How does a binder grip a patch made largely of loops, where arginines, glutamines and threonines mingle with a few nonpolar side chains? Polar groups already have good partners in water, so a binder must replace those partners while fitting closely against whatever nonpolar surface is available. That is the problem posed by this site on a bacterial rhodanese-like domain-containing protein. Every structure and binding effect here is computed, not measured.

The target sequence is: MQTLTAEQLRRVIEGPQRVPVINVLDQDSYEQKHIPESVSVPLSEPNFVDQVDEQVSNCTDPVVVYCASSSCDASERAAEKLERAGFTGVRDFEAGVEGWAEAGYRLEGEGESRPN

The starting binder is a nanobody of 113 residues: EVQLVESGGGVVQPGGSLRLSCVASRIDIEDDIMAWYRQTPGNQRDWLATISDSGSISYADSVKGRFTVSRDNAKNTVYLQMNSLRPEDTALYYCRDDLLGYWGQGTLVTVSS

Predicted structure:
């Protein structure tokens, strides 16, 4: 399993290829704040692997998973579950939502301030 | 724009070797995850090997032990050394920047007796 830095993830999101970026926290946490362009697929869902499979054309396609912070192990567990299911392009953004914000990058969601 | 240009393909006999090169321009691949894929007509592209920015390497089972991926960041280049080639290795071989999603145009490898 490969990991990403916040700078690498920013380059992925800003890049030309559509790489799925998956928040594995519950949906409420995602709705409060999340990395721009990411989608919610909670690890707690019994059909988690199927939902991730819907995001890619092939199990070799790149996909990024993340959770709340570097102390959160949900994204590592999600990556391991996907790898056991045959995914070969899984990448873990270990720093999560917290690390993204600490790198100075913008978050989205209902809990984020908006300019008028 | 960013380009990845593969070279080194050709026709070889079974058991032969080839070394493919992939030169990147207008990006520096030093911090990127790079990969090799191949495609036969009518099929999806198959992943072969990945080399990360830290030098971690993974191979598909079908090529493990026969193919070796490497990188030379000073030359902005990724290589695929292919040994013990078999007819089923005949394909169009693609380099990819797997971090940013850029594909090369491919280089053809034909293994025939």
């Amino acid at each position: 399993m490969q990991t990403l830095t916040a700078e690498q993830l920013r380059r992925v999101i800003e890049g030309p290829q559509r790489v799925p970026v998956i928040n594995v926290l519950d949906q409420d946490s995602y709705e409060q704040k999340h990395i721009p362009e990411s989608v919610s697929v909670p690890l707690s869902e019994p059909n988690f692997v199927d939902q991730v499979d819907e995001q890619v054309s092939n199990c070799t396609d790149p996909v990024v998973v993340y959770c709340a912070s570097s102390s959160c192990d949900a994204s590592e567990r999600a990556a391991e579950k996907l790898e056991r299911a045959g995914f070969t392009g899984v990448r873990d953004f270990e720093a999560g939502v917290e690390g993204w914000a600490e790198a100075g990058y913008r978050l989205e969601g209902e809990g984020e301030s908006r300019p008028n | 724009e960013v380009q990845l240009v593969e070279s080194g393909g050709g026709v070889v006999q079974p058991g032969g070797s080839l070394r493919l090169s992939c030169v990147a321009s207008r990006i520096d691949i030093e911090d990127d995850i790079m990969a090799w894929y191949r495609q036969t007509p009518g099929n999806q592209r198959d992943w072969l090997a990945t080399i990360s920015d830290s030098g971690s390497i993974s191979y598909a089972d079908s090529v493990k032990g026969r193919f070796t991926v490497s990188r030379d960041n000073a030359k902005n280049t990724v290589y695929l050394q292919m040994n013990s080639l078999r007819p089923e290795d005949t394909a169009l071989y693609y380099c990819r920047d797997d971090l940013l999603g850029y594909w090369g145009q491919g280089t053809l490898v034909t293994v025939s007796s």

Numbering runs sequentially along each chain, without an antibody numbering scheme. All substitutions are in the nanobody's binding loops, CDR1, CDR2 and CDR3. Each design is compared with the baseline, the best design so far. Initially that is the starting nanobody, which has no dependable placement on the target, so its residues have no assignable contacts.

How would binding shift if the binder took on p.Asp32Glu and p.Ile33Val in CDR1, with p.Ser54Arg in CDR2?

Prediction: It would likely weaken. A longer acid, a smaller branched side chain and a new positive charge leave the placement uncertain, so no contact explains the loss.

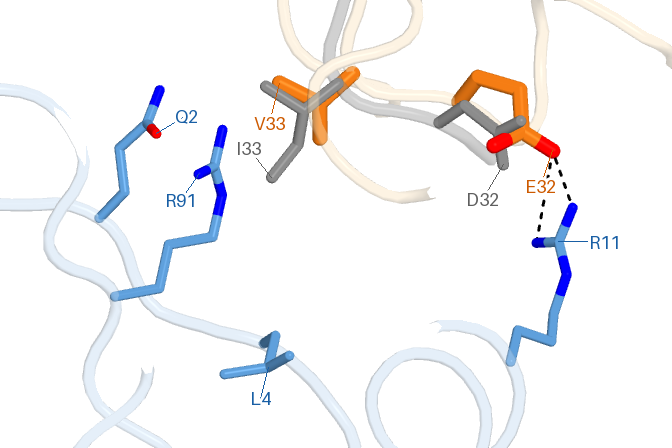
Binder p.Ile33Val and p.Asp32Glu are shown with old side chains in gray, new ones in orange, and target Gln2, Leu4, Arg11 and Arg91 in blue. The close-ups each come from a single predicted structure, whose polar contacts are dashed; the text goes by what most predictions agree on, which may be fewer bonds.

What are p.Ile33Val in CDR1, p.Ile57Thr in CDR2 and p.Asp98Phe in CDR3 likely to do to binding?

Prediction: Likely diminish it. Trimming both isoleucines while trading an acid for an aromatic ring yields no settled interface.

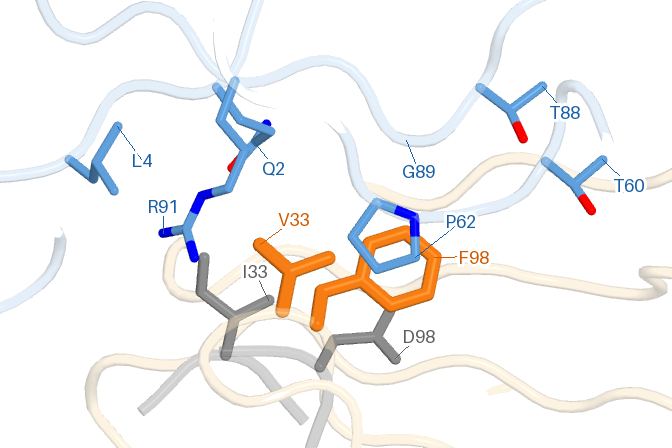
Binder p.Asp98Phe and p.Ile33Val appear with target residues including Pro62, Gly89 and Arg91.

Is the effect on affinity of p.Asp32Ser in CDR1, with p.Leu99Gly and p.Gly101Thr in CDR3, enhancing, neutral or detrimental?

Prediction: Detrimental. Moving a glycine may change how CDR3 bends, though there is no reliable complex to check this against.

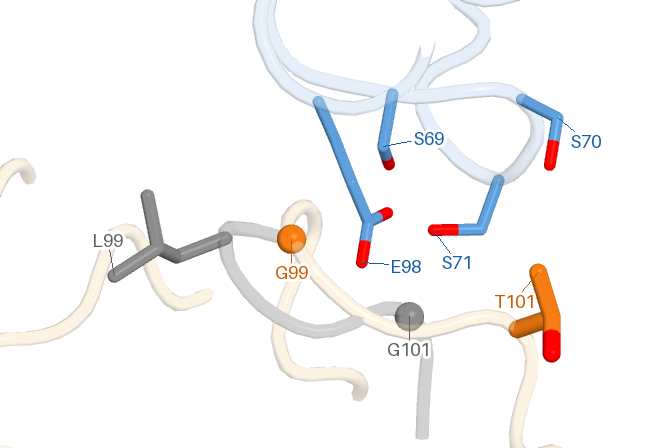
Binder p.Leu99Gly and p.Gly101Thr appear with target Ser69, Ser70, Ser71 and Glu98, the old binder overlaid on the new pose.

Do p.Asp98Lys, p.Leu99Ser and p.Gly101Thr, all in CDR3, weaken binding?

Prediction: Yes, they probably do. The loop reverses a charge and loses a hydrophobic side chain without finding a clear place to sit.

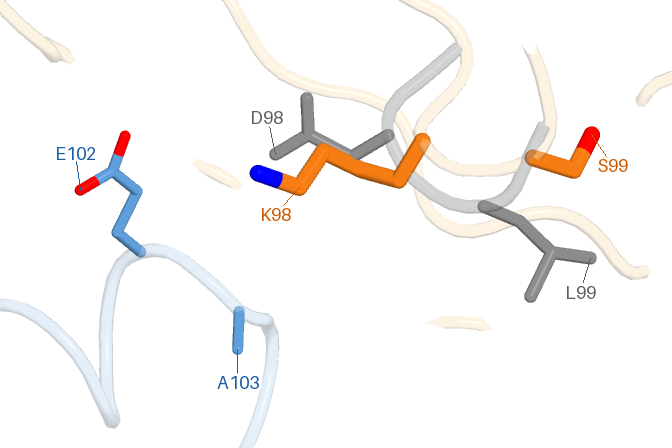
Binder p.Leu99Ser and p.Asp98Lys appear with target Glu102 and Ala103, the old binder overlaid on the new pose.

Would a design with p.Asp32Asn and p.Ile33His in CDR1, plus p.Asp98Lys in CDR3, bind more tightly or more loosely than the baseline?

Prediction: More loosely. These changes make the loops less negative, but the binding geometry remains unresolved.

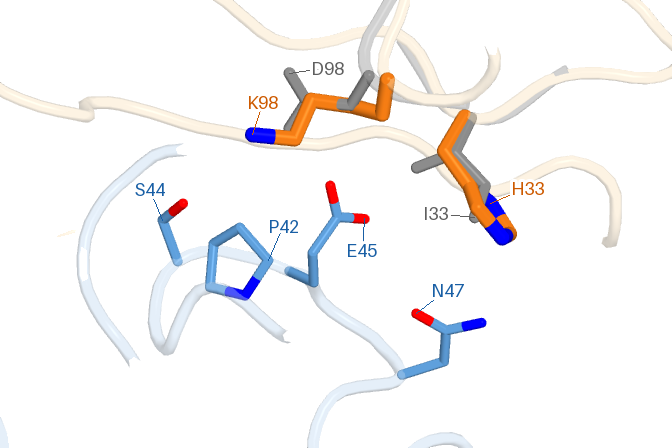
Binder p.Asp98Lys and p.Ile33His appear with target Pro42, Ser44, Glu45 and Asn47, the old binder overlaid on the new pose.

How would binding shift with p.Asp53Ser in CDR2 and p.Leu99Asp and p.Tyr102Asn in CDR3?

Prediction: It would likely weaken. Smaller polar residues in CDR3 offer less nonpolar surface to bury, a possible cause that the uncertain structure cannot confirm.

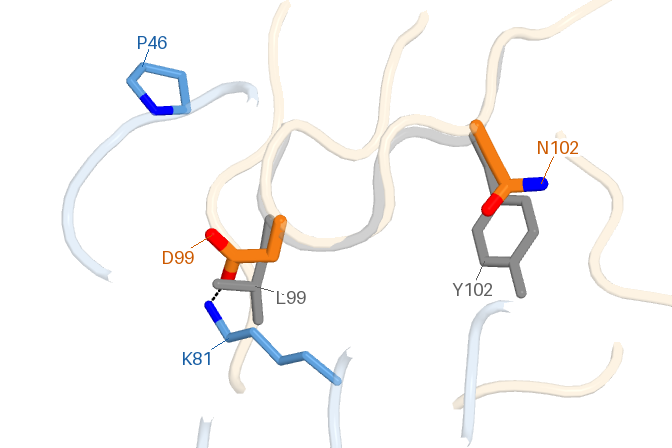
Binder p.Leu99Asp and p.Tyr102Asn appear with target Pro46 and Lys81, the old binder overlaid on the new pose.

What are the CDR3 substitutions p.Arg96Tyr, p.Leu99Met and p.Gly101Asn likely to do to binding?

Prediction: Likely diminish it. Methionine keeps position 99 hydrophobic, but the loop loses a positive charge and a flexible glycine, and no trustworthy contacts show which change matters.

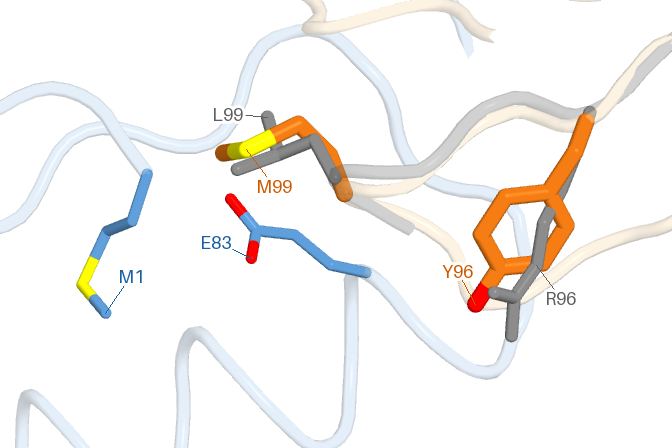
Binder p.Leu99Met and p.Arg96Tyr appear with target Met1 and Glu83, the old binder overlaid on the new pose.

How would you classify p.Asp28Thr, p.Asp31Asn and p.Asp32Glu in CDR1: enhancing, neutral or detrimental to affinity?

Prediction: Detrimental. Removing two acids and lengthening a third still leaves the nanobody without a defined position.

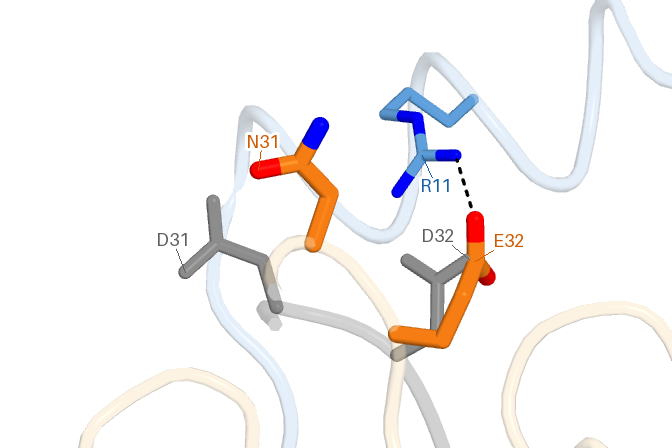
Binder p.Asp31Asn and p.Asp32Glu appear with target Arg11.

Does combining p.Ser52Ile in CDR2 with p.Asp98Asn and p.Leu100Tyr in CDR3 weaken binding?

Prediction: Yes, it is expected to. Added bulk and one fewer charge produce no credible interface from which to read a cause.

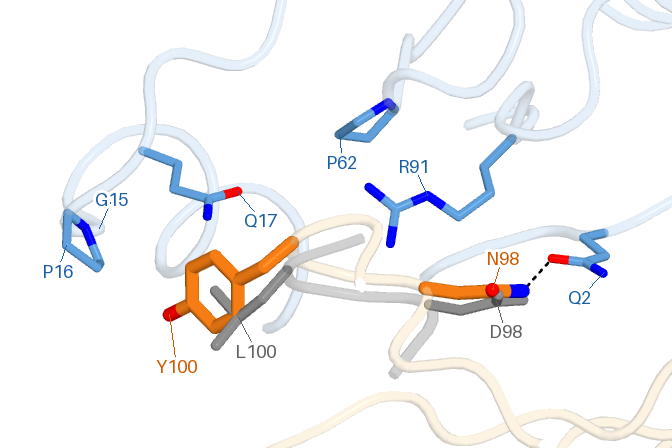
Binder p.Leu100Tyr and p.Asp98Asn appear with target residues including Pro16, Gln17, Pro62 and Arg91, the old binder overlaid on the new pose.

Would p.Ile33Met in CDR1, with p.Leu99Asp and p.Gly101His in CDR3, make binding tighter or looser?

Prediction: Looser, again with an uncertain placement. Every design replacing binder Leu99 so far fares worse, which suggests the leucine is useful, although it never changes alone.

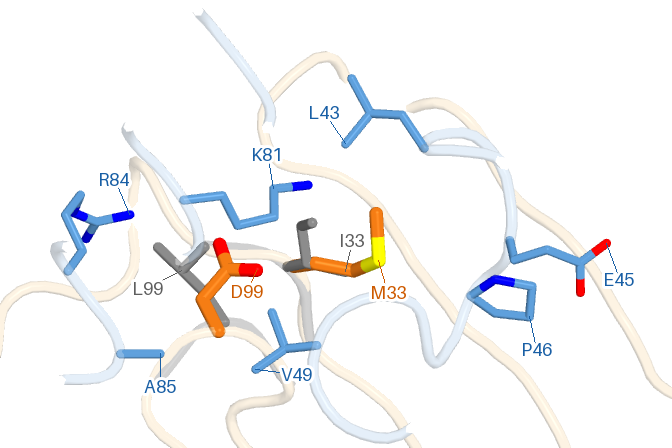
Binder p.Leu99Asp and p.Ile33Met appear with target residues including Leu43, Pro46, Lys81 and Arg84, the old binder overlaid on the new pose.

How would binding shift with p.Asp31Met in CDR1, p.Asp53Ser in CDR2 and p.Gly101Ala in CDR3?

Prediction: It would probably not shift. A tie between two poorly placed binders says little about these positions, and the starting nanobody remains the baseline.

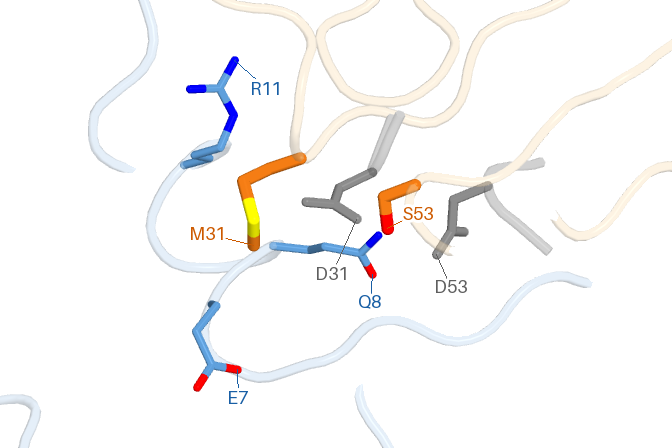
Binder p.Asp31Met and p.Asp53Ser appear with target Glu7, Gln8 and Arg11.

What are p.Asp32Glu and p.Ile33Val in CDR1, with p.Asp98Phe in CDR3, likely to do to binding?

Prediction: Likely enhance it greatly. This design becomes the baseline, and it has a well-defined interface. Binder Glu32 forms a salt bridge with target Arg11, on a helix, while binder Val33 rests against target Arg91, on a strand. Binder Phe98 lies against the target's loop residues Pro62 and Gly89 and makes a backbone hydrogen bond to target Gln17.

Glutamate plausibly reaches the arginine more easily than aspartate, and phenylalanine can cover proline and glycine without the cost of burying a charge. Yet each substitution also occurs in an earlier, poorer design. Glu32 and Phe98 are paired here for the first time, so they may cooperate, but the credit belongs to the whole set.

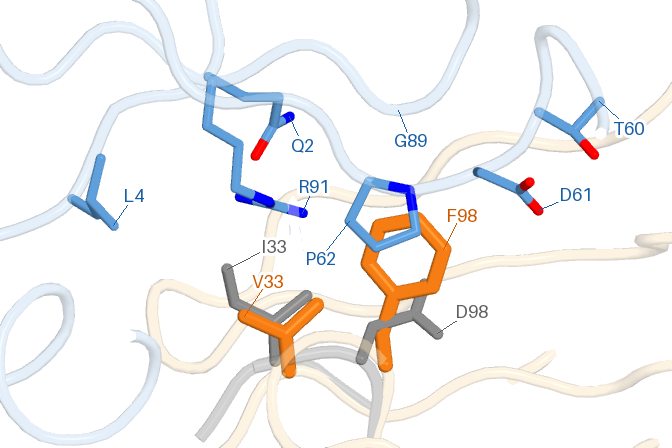
Binder p.Asp98Phe and p.Ile33Val appear with target residues including Pro62, Gly89 and Arg91.

Binder Glu32 now pairs with target Arg11, binder Ser52 hydrogen-bonds to target Gln2, and binder Phe98 meets target Gln17, Pro62 and Gly89. Are p.Glu32Asp, p.Ser52Tyr and p.Phe98Gln together enhancing, neutral or detrimental?

Prediction: Strongly detrimental to affinity, and the defined placement is lost. Shortening the acid and removing the ring may undo two anchors at once, while tyrosine could crowd position 52.

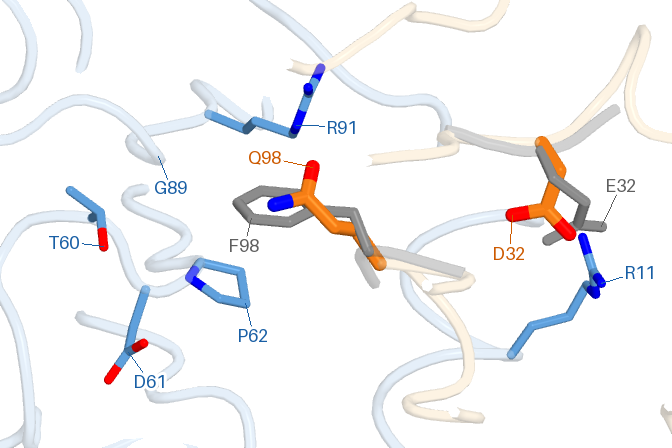
Binder p.Phe98Gln and p.Glu32Asp appear with target residues including Arg11, Pro62 and Gly89, the variant overlaid on the baseline's pose.

In the binder, Ser52 bonds to target Gln2, Ile57 has no lasting contact, and Arg96 hydrogen-bonds to target Gln17. Do p.Ser52Gly, p.Ile57Thr and p.Arg96Lys weaken binding?

Prediction: No, they are expected to strengthen it, and all three join the baseline. Binder Lys96 keeps the bond to target Gln17, binder Gly52 only grazes target Arg91, and binder Thr57 has no steady partner. Since a hydrogen bond is lost, these contacts do not explain the gain. Glycine might let CDR2 settle more comfortably.

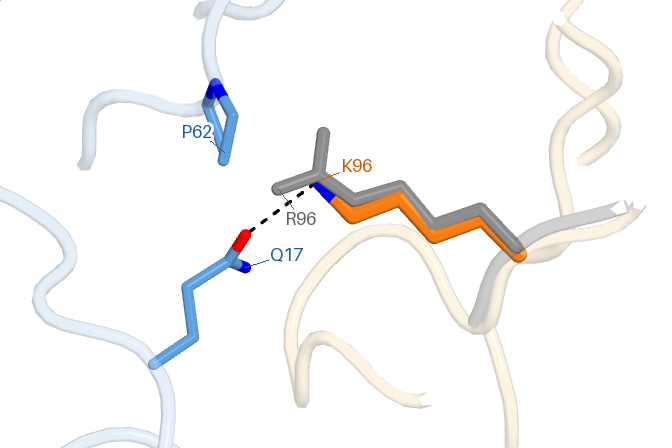
Binder p.Arg96Lys appears with target Gln17 and Pro62.

Binder Gly55 and Thr57 in CDR2 make no consistent contacts, while Lys96 bonds to target Gln17. Would a design with p.Gly55Asp, p.Thr57Ile and p.Lys96Arg bind more tightly or more loosely than the baseline?

Prediction: More loosely, so the baseline stands. Binder Asp55 finds no regular partner, Ile57 brushes target Gln2, and Arg96 retains the hydrogen bond. The contacts reveal little: the cost could come from either reversion, or from losing a glycine that helps the loop turn.

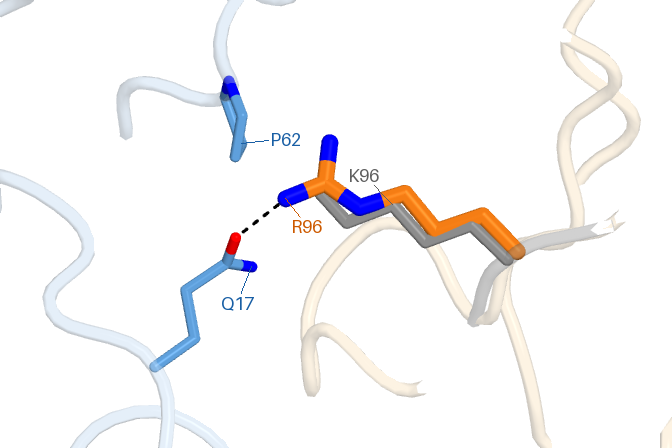
Binder p.Lys96Arg appears with target Gln17 and Pro62.

Binder Val33 leans on target Arg91, binder Lys96 and Phe98 bond to target Gln17, and the ring covers target Pro62 and Gly89. How would binding shift with p.Val33Ile, p.Lys96Arg and p.Phe98Asp?

Prediction: It would likely weaken sharply, and none is kept. Binder Ile33 touches target Gln2 and Arg91, binder Arg96 leaves Gln17 for target Pro62, and binder Asp98 forms a salt bridge with target Arg91. The binder's unchanged Leu99 loses target Arg91 and meets target Gln8. The new salt bridge apparently cannot repay the lost ring packing and hydrogen bonds, perhaps because both charges must shed water to pair.

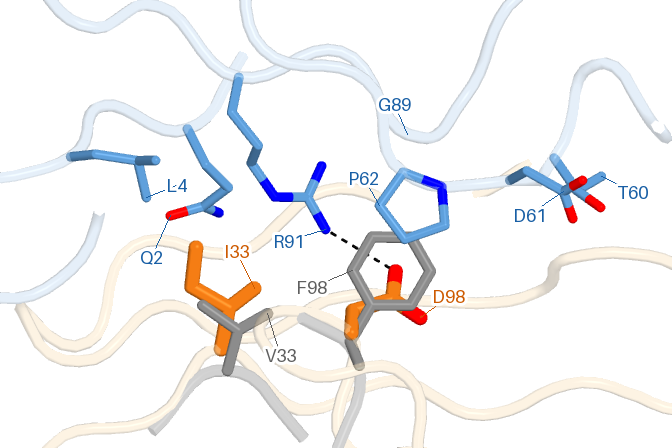
Binder p.Phe98Asp and p.Val33Ile appear with target residues including Gln2, Pro62, Gly89 and Arg91.

Binder Glu32 pairs with target Arg11, while binder Asp53 and Lys96 hydrogen-bond to target Gln8 and Gln17, respectively. What are p.Glu32Gln, p.Asp53Thr and p.Lys96Tyr likely to do to binding?

Prediction: Likely diminish it severely, leaving the baseline unchanged. The nanobody can no longer be placed reliably, even with its Phe98 intact. Glutamine has glutamate's reach but cannot form a salt bridge, and the other changes may disrupt hydrogen bonds, so these polar links probably matter as a group.

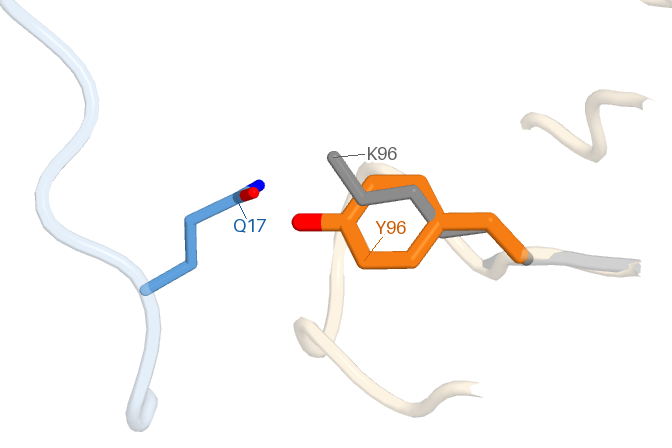
Binder p.Lys96Tyr appears with target Gln17, the variant overlaid on the baseline's pose.

Binder Asp53 bonds to target Gln8, and binder Tyr102 rests on target Pro16. Binder Leu99 sits against target Val12 and Arg91, with a backbone hydrogen bond to Gln17. Do p.Asp53Ala, p.Leu99Pro and p.Tyr102Glu weaken binding?

Prediction: Yes, probably by a wide margin, and no dependable interface remains. Alanine's side chain cannot hydrogen-bond, proline restricts the backbone and lacks its amide hydrogen, and glutamate puts a charge in place of a ring. Any of these could contribute.

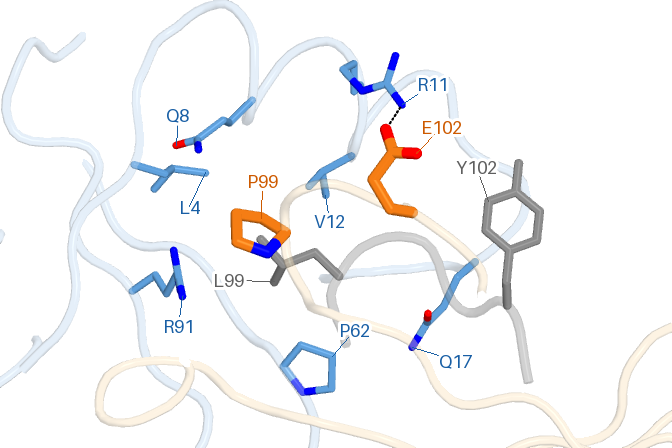
Binder p.Leu99Pro and p.Tyr102Glu appear with target residues including Val12, Gln17 and Arg91.

The best design overall carries p.Asp32Glu, p.Ile33Val, p.Ser52Gly, p.Ile57Thr, p.Arg96Lys and p.Asp98Phe. It has a confidently modelled interface and is predicted to bind far better than the starting nanobody.

Its sequence is: EVQLVESGGGVVQPGGSLRLSCVASRIDIEDEVMAWYRQTPGNQRDWLATIGDSGSTSYADSVKGRFTVSRDNAKNTVYLQMNSLRPEDTALYYCKDFLLGYWGQGTLVTVSS

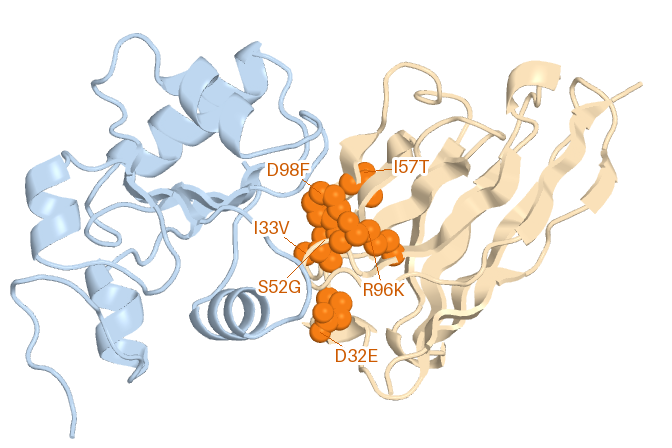
The whole complex shows the target in pale blue and the binder in pale orange, with side chains that differ from the start as orange spheres.

Against this target, the predictions favor a hydrophobic stretch in CDR3. An aromatic ring at binder position 98 covers target Pro62 and Gly89, leucine at 99 meets target Val12 and Arg91, leucine at 100 meets target Arg11 and Val12, and tyrosine at 102 lies on target Pro16. The binder's compact Val33 adds packing against target Arg91, as its framework Trp47 does against target Thr60 and Thr88.

They also favor specific polar partners: a long acid at binder position 32 for target Arg11, aspartate at 53 and a backbone hydrogen bond from Asp31 for target Gln8, serine at 56 for target Gln2, and a donor such as lysine at 96 for target Gln17. Binder Gly52 and Thr57 accompany that lysine, with no clear role of their own.

The predictions disfavor designs that replace the ring at 98 with a polar or acidic side chain, shorten or neutralize the acid at 32, or put proline at 99 and a charge at 102. Because the substitutions come in groups, the evidence is firmest for keeping the CDR3 packing and the surrounding polar links together.